# Mutational analysis of a two-helix minibinder against the BetR N-terminal domain

The target was the BetR N-terminal domain-containing protein, a transcription regulator from *Acinetobacter*.

Target sequence: MNTRTDKAKLDFAQRLHKGMDLAGYPVRGRARVLSREFEISDKGAGKWLNGEAIPETSKIPHLAKFLKVNAEWLLTGIDNSNVEPKPLEEFSVDKLKNQDIQDLVESLIILEMKGKLSKNLIEAINAVIRLNQDL

Starting binder: SSKEEIEAEIRRTEEALRAIEPVLEALKEEIAEAEGDGGDDEVRREYMRLYAIFSSLYTQLRQRLEELRRRLNQ

A model of the two together, with the target as the first chain:
């Protein structure tokens, strides 16, 4: 760490990783999650996560809302609320199922945008979803 | 729970397994087609994500079914 600016970038990356931990994102694939949410390149999102850059300040409110953390804390490390929000799903026996539902929805959206989500596949998946909720 | 409740749960679990099987077969076919010439790697990855989700659910339900059958025979 050779400058105060370099330390600020590394400290931001640590808070970003912590915010993503609390939001329930696996460590693998975080750059892809951020790049999709902010319509930036995977490399650009990677720079935030690696401590090589800080997002433009205009993006901080959106990022804080996305991670469900305080925006001042995310930007500065200072949090006068003394509360780091947690997703309610972390307290449920369905935590793994909730992540699967998120992944399912993402995959279905991408396949639909590509014209690859057939009616037959949708019907099969819906049949499972109806039955799974009773298990 | 009573044997009647266990038997009902077995039937529901078997029905869920039968419903998942065509999803897994359709996804395997789509993955194979996406691996061919001119296939879209992003589409293939998304089909593989779906396959992982439904195969995990299938495995969990198979384990549940085995446990229910064991309890029924006690």
């Amino acid at each position: 760490m050779n400058t105060r600016t370099d330390k600020a970038k590394l400290d931001f990356a640590q808070r970003l990783h912590k915010g993503m931990d609390l939001a329930g994102y696996p460590v693998r694939g975080r750059a892809r999650v951020l790049s999709r949410e902010f319509e930036i390149s995977d490399k650009g999102a990677g720079k935030w996560l690696n401590g090589e850059a800080i997002p433009e300040t205009s993006k901080i409110p959106h990022l804080a809302k996305f991670l469900k953390v305080n925006a001042e804390w995310l930007l500065t490390g200072i949090d006068n609320s003394n509360v780091e929000p947690k997703p309610l799903e972390e307290f449920s026996v369905d935590k793994l199922k909730n992540q699967d539902i998120q992944d399912l929805v993402e995959s279905l959206i991408i396949l639909e945008m590509k014209g690859k989500l057939s009616k037959n596949l949708i019907e099969a998946i819906n049949a499972v979803i109806r039955l799974n909720q009773d298990l | 729970s009573s044997k009647e409740e266990i038997e009902a749960e077995i039937r529901r679990t078997e029905e869920a397994l039968r419903a998942i099987e065509p999803v897994l077969e359709a996804l395997k076919e789509e993955i194979a087609e996406a691996e061919g010439d001119g296939g879209d790697d992003e589409v293939r990855r998304e089909y593989m994500r779906l396959y992982a989700i439904f195969s995990s659910l299938y495995t969990q339900l198979r384990q549940r079914l085995e446990e229910l059958r064991r309890r029924l025979n006690q």

The complexes and the binding outcomes below were all computed from predicted structures; nothing was measured.

## The loop and the first turns of helix 2

The first mutant combined D40H, in the loop between the binder's helices, with Y47N and R64Y, both in helix 2. It was expected to be a far weaker binder, and the starting design remained the incumbent. There, Asp40 had formed a salt bridge with the target's Lys114, while Tyr47 had packed on Leu111 and hydrogen-bonded to the backbone of Lys116. Arg64 had made no steady contact. The mutant's binding mode could not be modelled reliably. Asn47 lacks the aromatic ring that had covered Leu111, which may have contributed, but the three mutations cannot be separated.

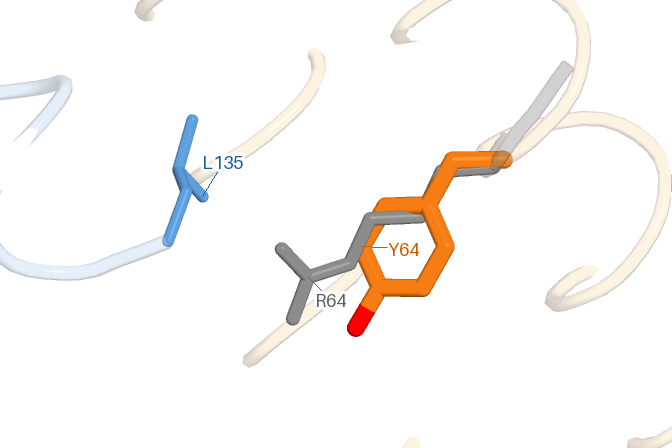
Close-up of R64Y laid onto the earlier design's pose, with the target's Leu135; the old side chain is gray, the new one orange and the target's residue blue. In every panel, a dashed line is a polar contact in that particular model; the text counts only contacts that most of the models share.

The second mutant carried Y47Q, R49K and L57M, all in helix 2. Predicted affinity decreased greatly, and the incumbent was kept. Its Tyr47 had contacted the target's Leu111 and Lys116, and its Arg49 had packed on Asp103 and formed salt bridges with Asp103 and Glu106. Leu57 had only grazed Val128 and Asn132. None of these contacts could be traced with confidence in the mutant. Since Lys49 keeps the positive charge, loss of charge does not explain the result; the missing ring at position 47 is a more plausible contributor, though an unproven one.

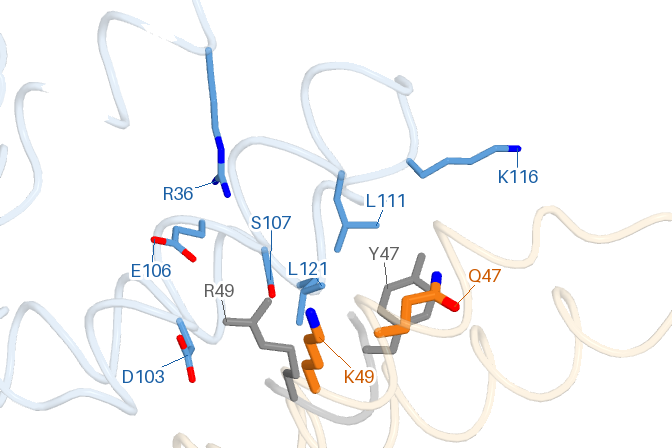
Close-up of R49K and Y47Q, with the target's Asp103, Glu106, Ser107, Leu111 and Lys116 among the residues drawn.

The next mutant joined I20A in helix 1 to E42F and R64M in helix 2. It was strongly disfavored by the calculation, so the starting design still stood. Ile20 had packed on the target's Val128. Glu42 had packed on Ile110 and paired with Lys114, whereas Arg64 had touched nothing steadily. No dependable arrangement emerged for the mutant. Phe42 cannot offer Lys114 a negative charge, a likely handicap, but its share of the loss is unknown.

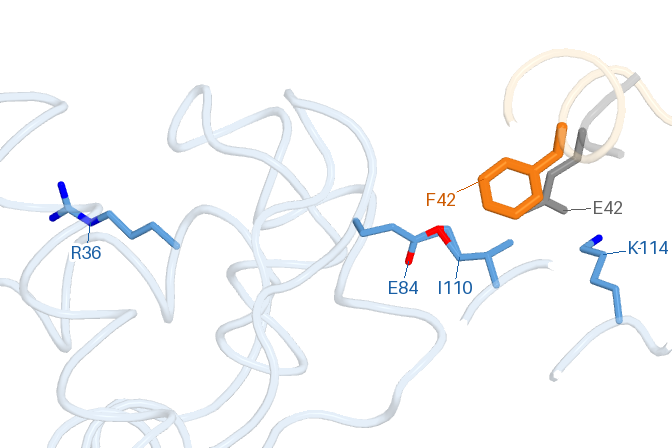
Close-up of E42F, with the target's Ile110 and Lys114 among the residues drawn.

I20T, in helix 1, was then paired with E46A, in helix 2. The pair was predicted to be neutral, and the incumbent was retained. Thr20 made only a slight contact with the target's Val128, where Ile20 had packed. Ala46 still packed on Ser107, Ile110 and Leu111, but the hydrogen bond from Glu46 to Ser107 was gone. The pose also shifted, and Val43 lost its packing on Leu111 and Arg49 its salt bridge with Asp103. The preserved packing at position 46 may have helped offset these losses.

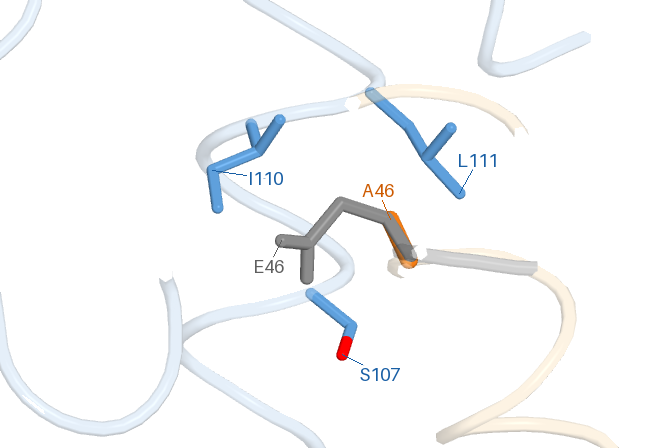
Close-up of E46A, with the old binder laid onto the new pose and the target's Ser107, Ile110 and Leu111 drawn.

## The Phe54 contact and the facing side of helix 1

The following mutant held E9V, in helix 1, and F54L, in helix 2. It was inferior by the score, and by a wide margin, leaving the incumbent in place. Glu9 had made no steady contact, but Phe54 had packed on the target's Leu104, Ile125 and Val128. That packing could not be confirmed for Leu54. Leucine is nonpolar too, but it is smaller and has no aromatic ring, so it may have filled this greasy site less well.

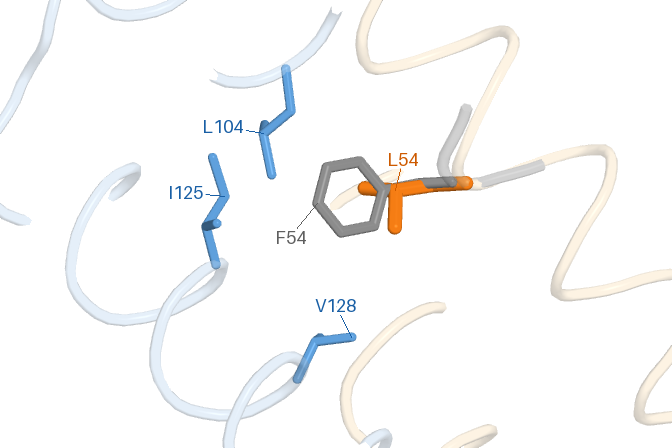
Close-up of F54L laid onto the earlier design's pose, with the target's Leu104, Ile125 and Val128.

R45Q, F54I and L57I were introduced together in helix 2. The combination was predicted to be highly deleterious, and the starting design was again carried forward. Arg45 had no steady partner on the target, and Leu57 had only a marginal contact with Val128 and Asn132. Phe54 was the one substantial contact of the three, on Leu104, Ile125 and Val128. The modelled complex was too uncertain to show what replaced it. Isoleucine, like leucine, lacks the bulk of the phenyl ring, which may have mattered.

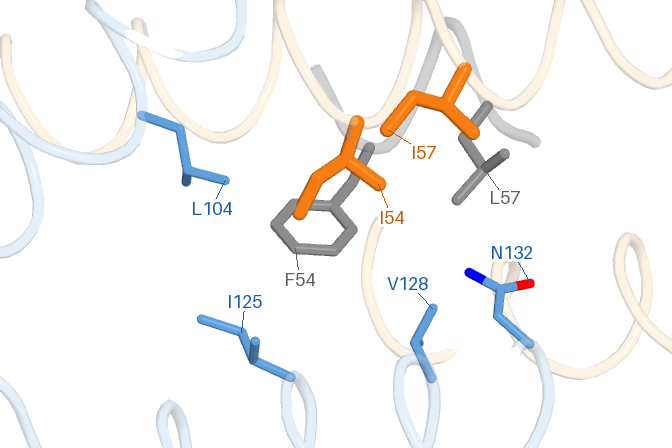
Close-up of F54I and L57I, with the target's Leu104, Ile125, Val128 and Asn132.

Another mutant placed E15L and A19E in helix 1 and E46S in helix 2. It was expected to be a much weaker binder, and the incumbent was unchanged. Glu15 had packed on the target's Leu131, and Ala19 had lightly touched Ala124, Val128 and Leu131. Glu46 had hydrogen-bonded to Ser107 and packed on Ile110 and Leu111. The prediction offered no trustworthy replacement for these contacts. A charged Glu19 would face nonpolar side chains, a possible reason for the loss, although the other two mutations could also have contributed.

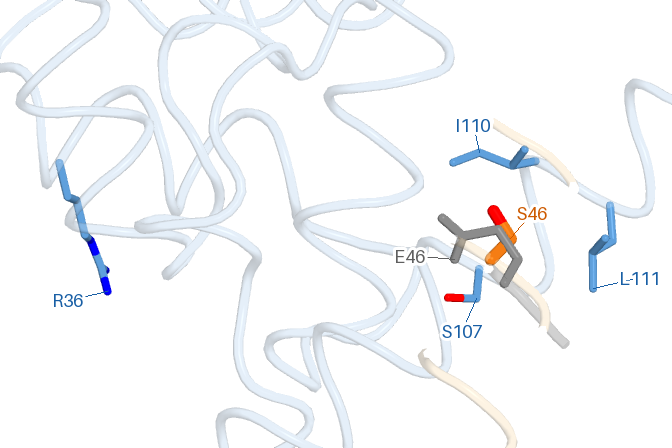
Close-up of E46S, with the target's Ser107, Ile110 and Leu111 among the residues drawn.

A16P and V23A, in helix 1, were then combined with F54R, in helix 2. The calculation disfavored the mutant heavily, and the incumbent survived. Ala16 had brushed the target's Leu131 and Leu135, Val23 had packed on Ala124 and Ile125, and Phe54 had packed on Leu104, Ile125 and Val128. The mutant's placement on the target was unresolved. Proline tends to disrupt a helix and arginine brings charge to a nonpolar site, so either could plausibly have done harm.

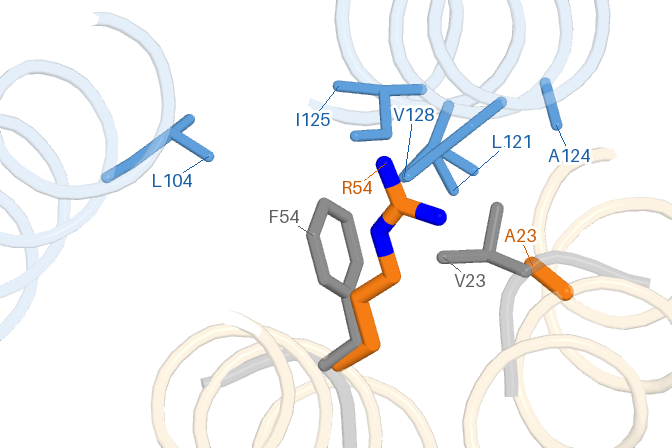
Close-up of F54R and V23A laid onto the earlier design's pose, with the target's Leu104, Leu121, Ala124, Ile125 and Val128.

The next pair, I53K and L61F, lay in helix 2. Predicted affinity fell sharply, and the starting design stayed the incumbent. Ile53 had packed on the target's Asp103 and Leu104, while Leu61 had made only a faint contact with Leu135. Neither new side chain could be positioned with confidence. Lys53 is poorly suited to replace nonpolar packing on Leu104, which may have outweighed any attraction to Asp103.

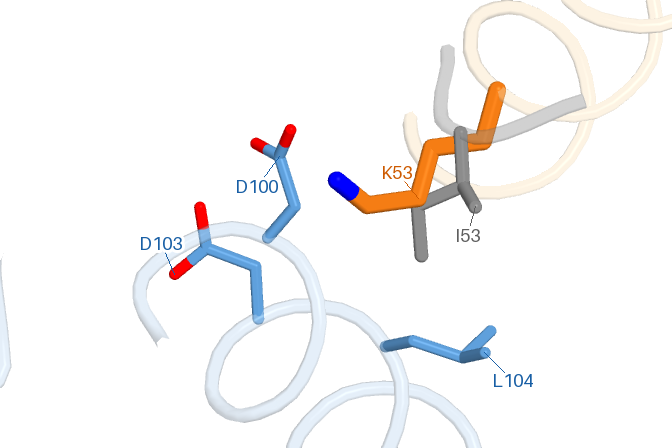
Close-up of I53K, with the target's Asp100, Asp103 and Leu104.

V43W and F54Y, also in helix 2, formed the following mutant. It was far inferior by the score, and the incumbent did not change. Val43 had packed on the target's Leu111, Lys114 and Lys116, and Phe54 on Leu104, Ile125 and Val128. The new complex had no well-defined interface. Tyr54 keeps the ring but adds a polar hydroxyl, and Trp43 is much larger than valine; either change may have been unwelcome.

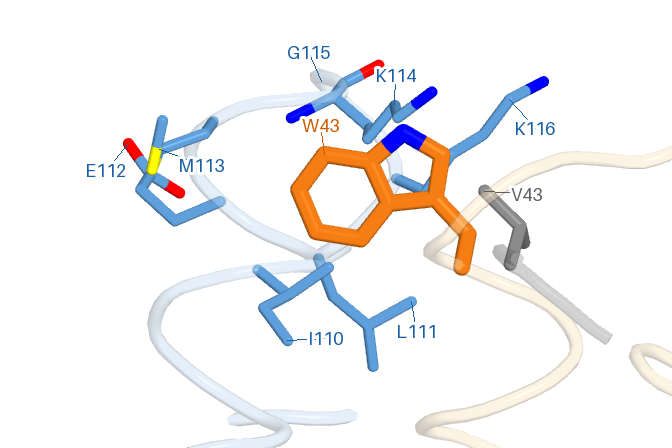
Close-up of V43W laid onto the earlier design's pose, with the target's Leu111, Lys114 and Lys116 among the residues drawn.

## The outer contacts of both helices

A16Q, in helix 1, was combined with T59R, in helix 2. The mutant was expected to be a stronger binder and became the new incumbent. Ala16 had barely met the target's Leu131 and Leu135; Gln16 hydrogen-bonded to Asn132. Thr59 had made no steady contact, whereas Arg59 packed on Asp21 and Leu22 and hydrogen-bonded to the backbone of Asp21. As the pose shifted, Ala19 gained packing on Val128, Glu42 on Lys114 and Ser55 on Gly24, while Val43 lost Leu111. The longer polar side chains probably helped by reaching new partners, but their separate effects are unknown.

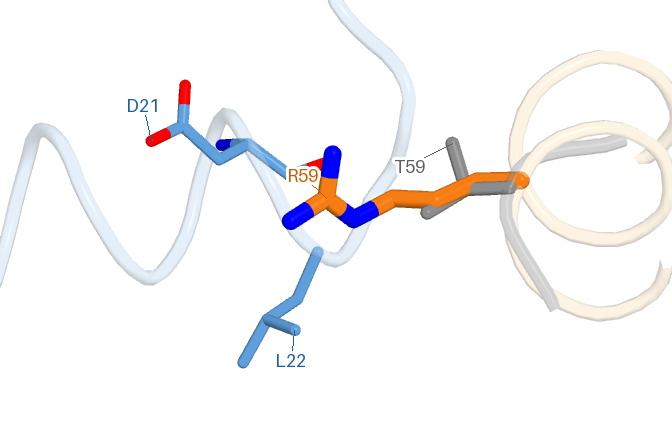
Close-up of T59R, with the old binder laid onto the new pose and the target's Asp21 and Leu22 drawn.

On this new background, R12E in helix 1 was joined by S56L in helix 2. The result was predicted to be strongly deleterious, and the Gln16/Arg59 design was kept. Arg12 had packed on the target's Leu135, and Ser56 had lightly touched Leu22, Ala23 and Gly24. No convincing pose was found for the mutant. These modest contacts do not account for so large a drop.

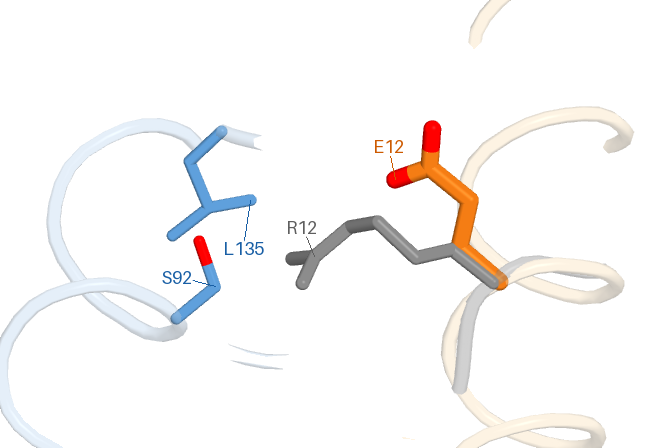
Close-up of R12E laid onto the earlier design's pose, with the target's Ser92 and Leu135.

R49Q and L57D then altered helix 2. The mutant was expected to be a far weaker binder and was not carried forward. In the incumbent, Arg49 had packed on the target's Asp103, formed salt bridges with Asp103 and Glu106, and hydrogen-bonded to Ser107; Gln49 kept only the packing. Leu57 had packed on Leu96, but Asp57 made no steady contact. The pose shifted, and packing was also lost from Asp40 to Lys114, Phe54 to Val128 and Ser55 to Gly24. Losing the positive charge opposite two acids probably contributed, alongside the loss of a nonpolar side chain at position 57.

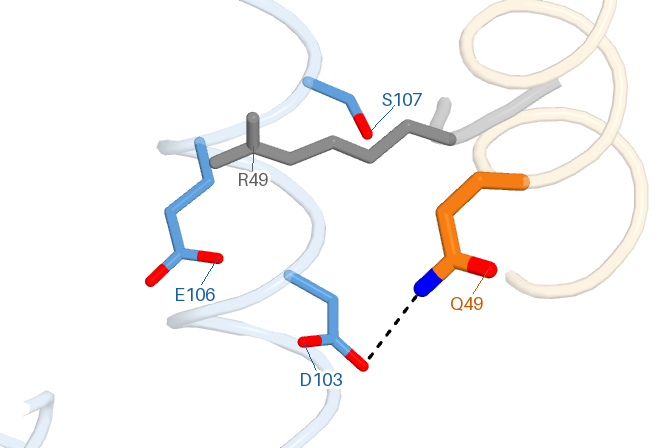
Close-up of R49Q, with the target's Asp103, Glu106 and Ser107.

## The Leu121 region and neighboring surfaces

I20T and A26L, in helix 1, were combined with Y47F, in helix 2. The mutant was favored by the calculation and replaced the incumbent. Leu26 packed on the target's Asn120 and Leu121, where Ala26 had made only a faint contact with Leu121. Phe47 lost the hydrogen bond to the backbone of Lys116 but packed on Leu111, Lys116 and Leu121. Thr20 only skimmed Val128, and packing by Asp40 and Glu42 on Lys114 and by Ser55 on Gly24 was lost. The added nonpolar contact around Leu121 may have outweighed these losses, although no single mutation can be credited.

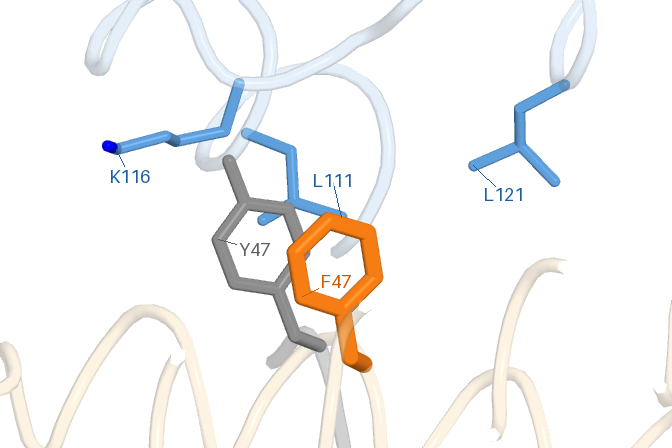
Close-up of Y47F, with the target's Leu111, Lys116 and Leu121.

The next mutant carried A34V, in helix 1, and A52S, in helix 2. Predicted affinity was essentially unchanged, so the Thr20/Leu26/Phe47 design remained the incumbent. Neither position made a steady contact with the target before or after mutation, which fits the small effect. The pose nevertheless shifted, and Phe47 lost its packing on Leu121.

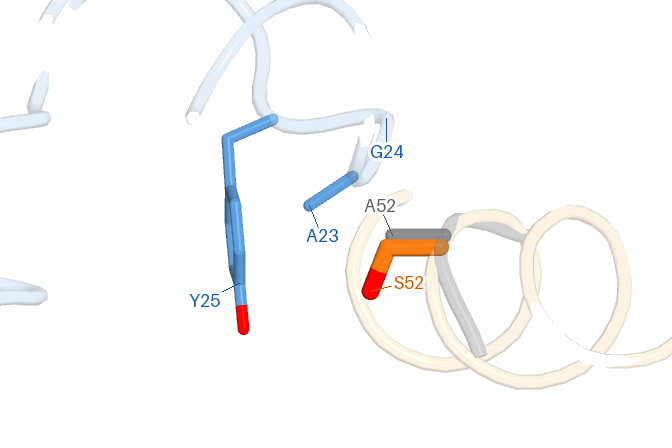
Close-up of A52S, with the old binder laid onto the new pose and the target's Ala23, Gly24 and Tyr25 drawn.

F54E, E67Q and R71H were then placed together in helix 2. The mutant was inferior by the score, again by a large margin, and the incumbent was kept. Glu67 and Arg71 had made no steady contact, but Phe54 had packed on the target's Leu104, Ile125 and Val128. The model could not establish how the altered helix would sit. A negative charge is a poor match for those three nonpolar side chains and may have contributed strongly.

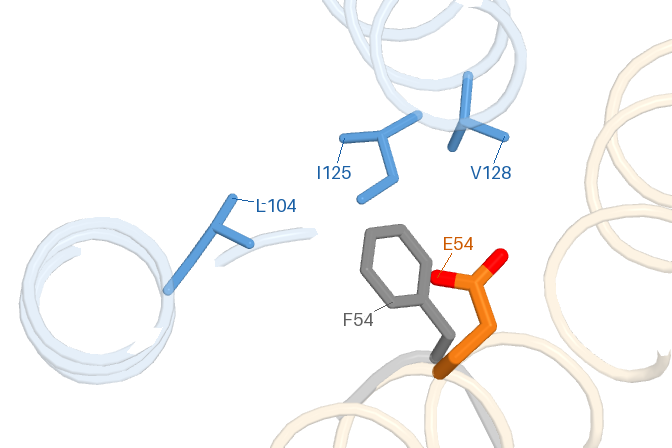
Close-up of F54E laid onto the earlier design's pose, with the target's Leu104, Ile125 and Val128.

E35D, near the end of helix 1, was paired with R45E, in helix 2. The pair was predicted to be neutral and did not displace the incumbent. Glu35 had lacked a steady partner, whereas Asp35 packed on the target's Glu56 and Thr57 and hydrogen-bonded to the backbone of Thr57 and Ser58. Glu45 came only lightly against Thr5 and Lys9, and Glu42 regained packing on Lys114 as the pose shifted. The contacts do not show why these gains brought no predicted benefit.

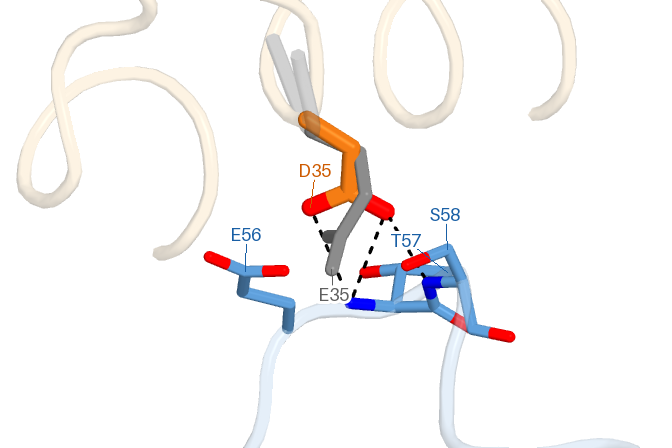
Close-up of E35D, with the old binder laid onto the new pose and the target's Glu56, Thr57 and Ser58 drawn.

The best design overall was therefore the incumbent carrying A16Q, I20T, A26L, Y47F and T59R. It was predicted to be a far stronger binder than the starting design.

Final binder: SSKEEIEAEIRRTEEQLRATEPVLELLKEEIAEAEGDGGDDEVRREFMRLYAIFSSLYRQLRQRLEELRRRLNQ

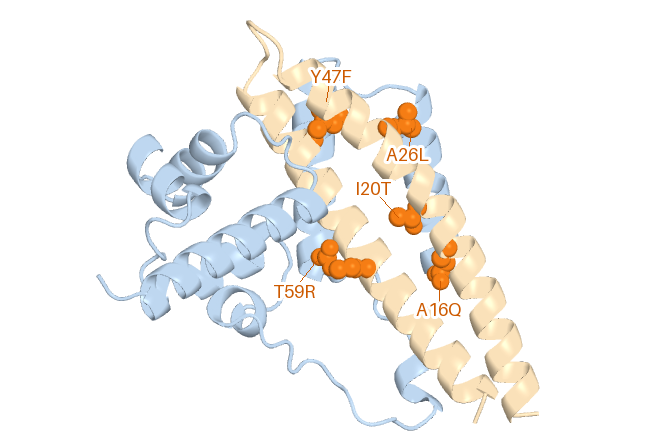
The whole final complex, with the target in pale blue, the binder in pale orange and the side chains that differ from the start shown as orange spheres.

## What the target surface favors in a binder

The predictions favored a nonpolar core flanked by matched charges. Phe54 was its clearest element, packing on the target's Leu104, Ile125 and Val128. Leucine, isoleucine, tyrosine, arginine and glutamate at this position all occurred in much weaker predicted binders, though always alongside other mutations. Retaining phenylalanine was therefore the best-supported choice.

Position 47 favored an aromatic side chain against Leu111 and Lys116. Phenylalanine appeared in an improved design despite losing tyrosine's hydrogen bond, whereas asparagine and glutamine appeared only in poor ones. In helix 1, Leu26 and Leu27 covered Leu121, and Val23 packed on Ala124 and Ile125. Leucine at position 26 was supported only as part of a group. Threonine was tolerated at position 20, in one neutral and one improved combination.

Near Lys114, the predictions favored keeping the acids Asp40 and Glu42, with a compact Val43 beside them. Arg49 was worth keeping with more caution: lysine and glutamine both accompanied large losses, but its salt bridges were not among the final design's confident contacts. Glu46 hydrogen-bonded to Ser107, yet alanine was tolerated there in one combination.

At the periphery, Gln16 and Arg59 came with a predicted gain, though their new contacts did not stand out in the final complex. The changes to avoid were charge or added polarity at position 54, lysine at position 53, and proline within helix 1. Because nearly every mutant combined several mutations, these remain preferences of the predictions, best tested one residue at a time.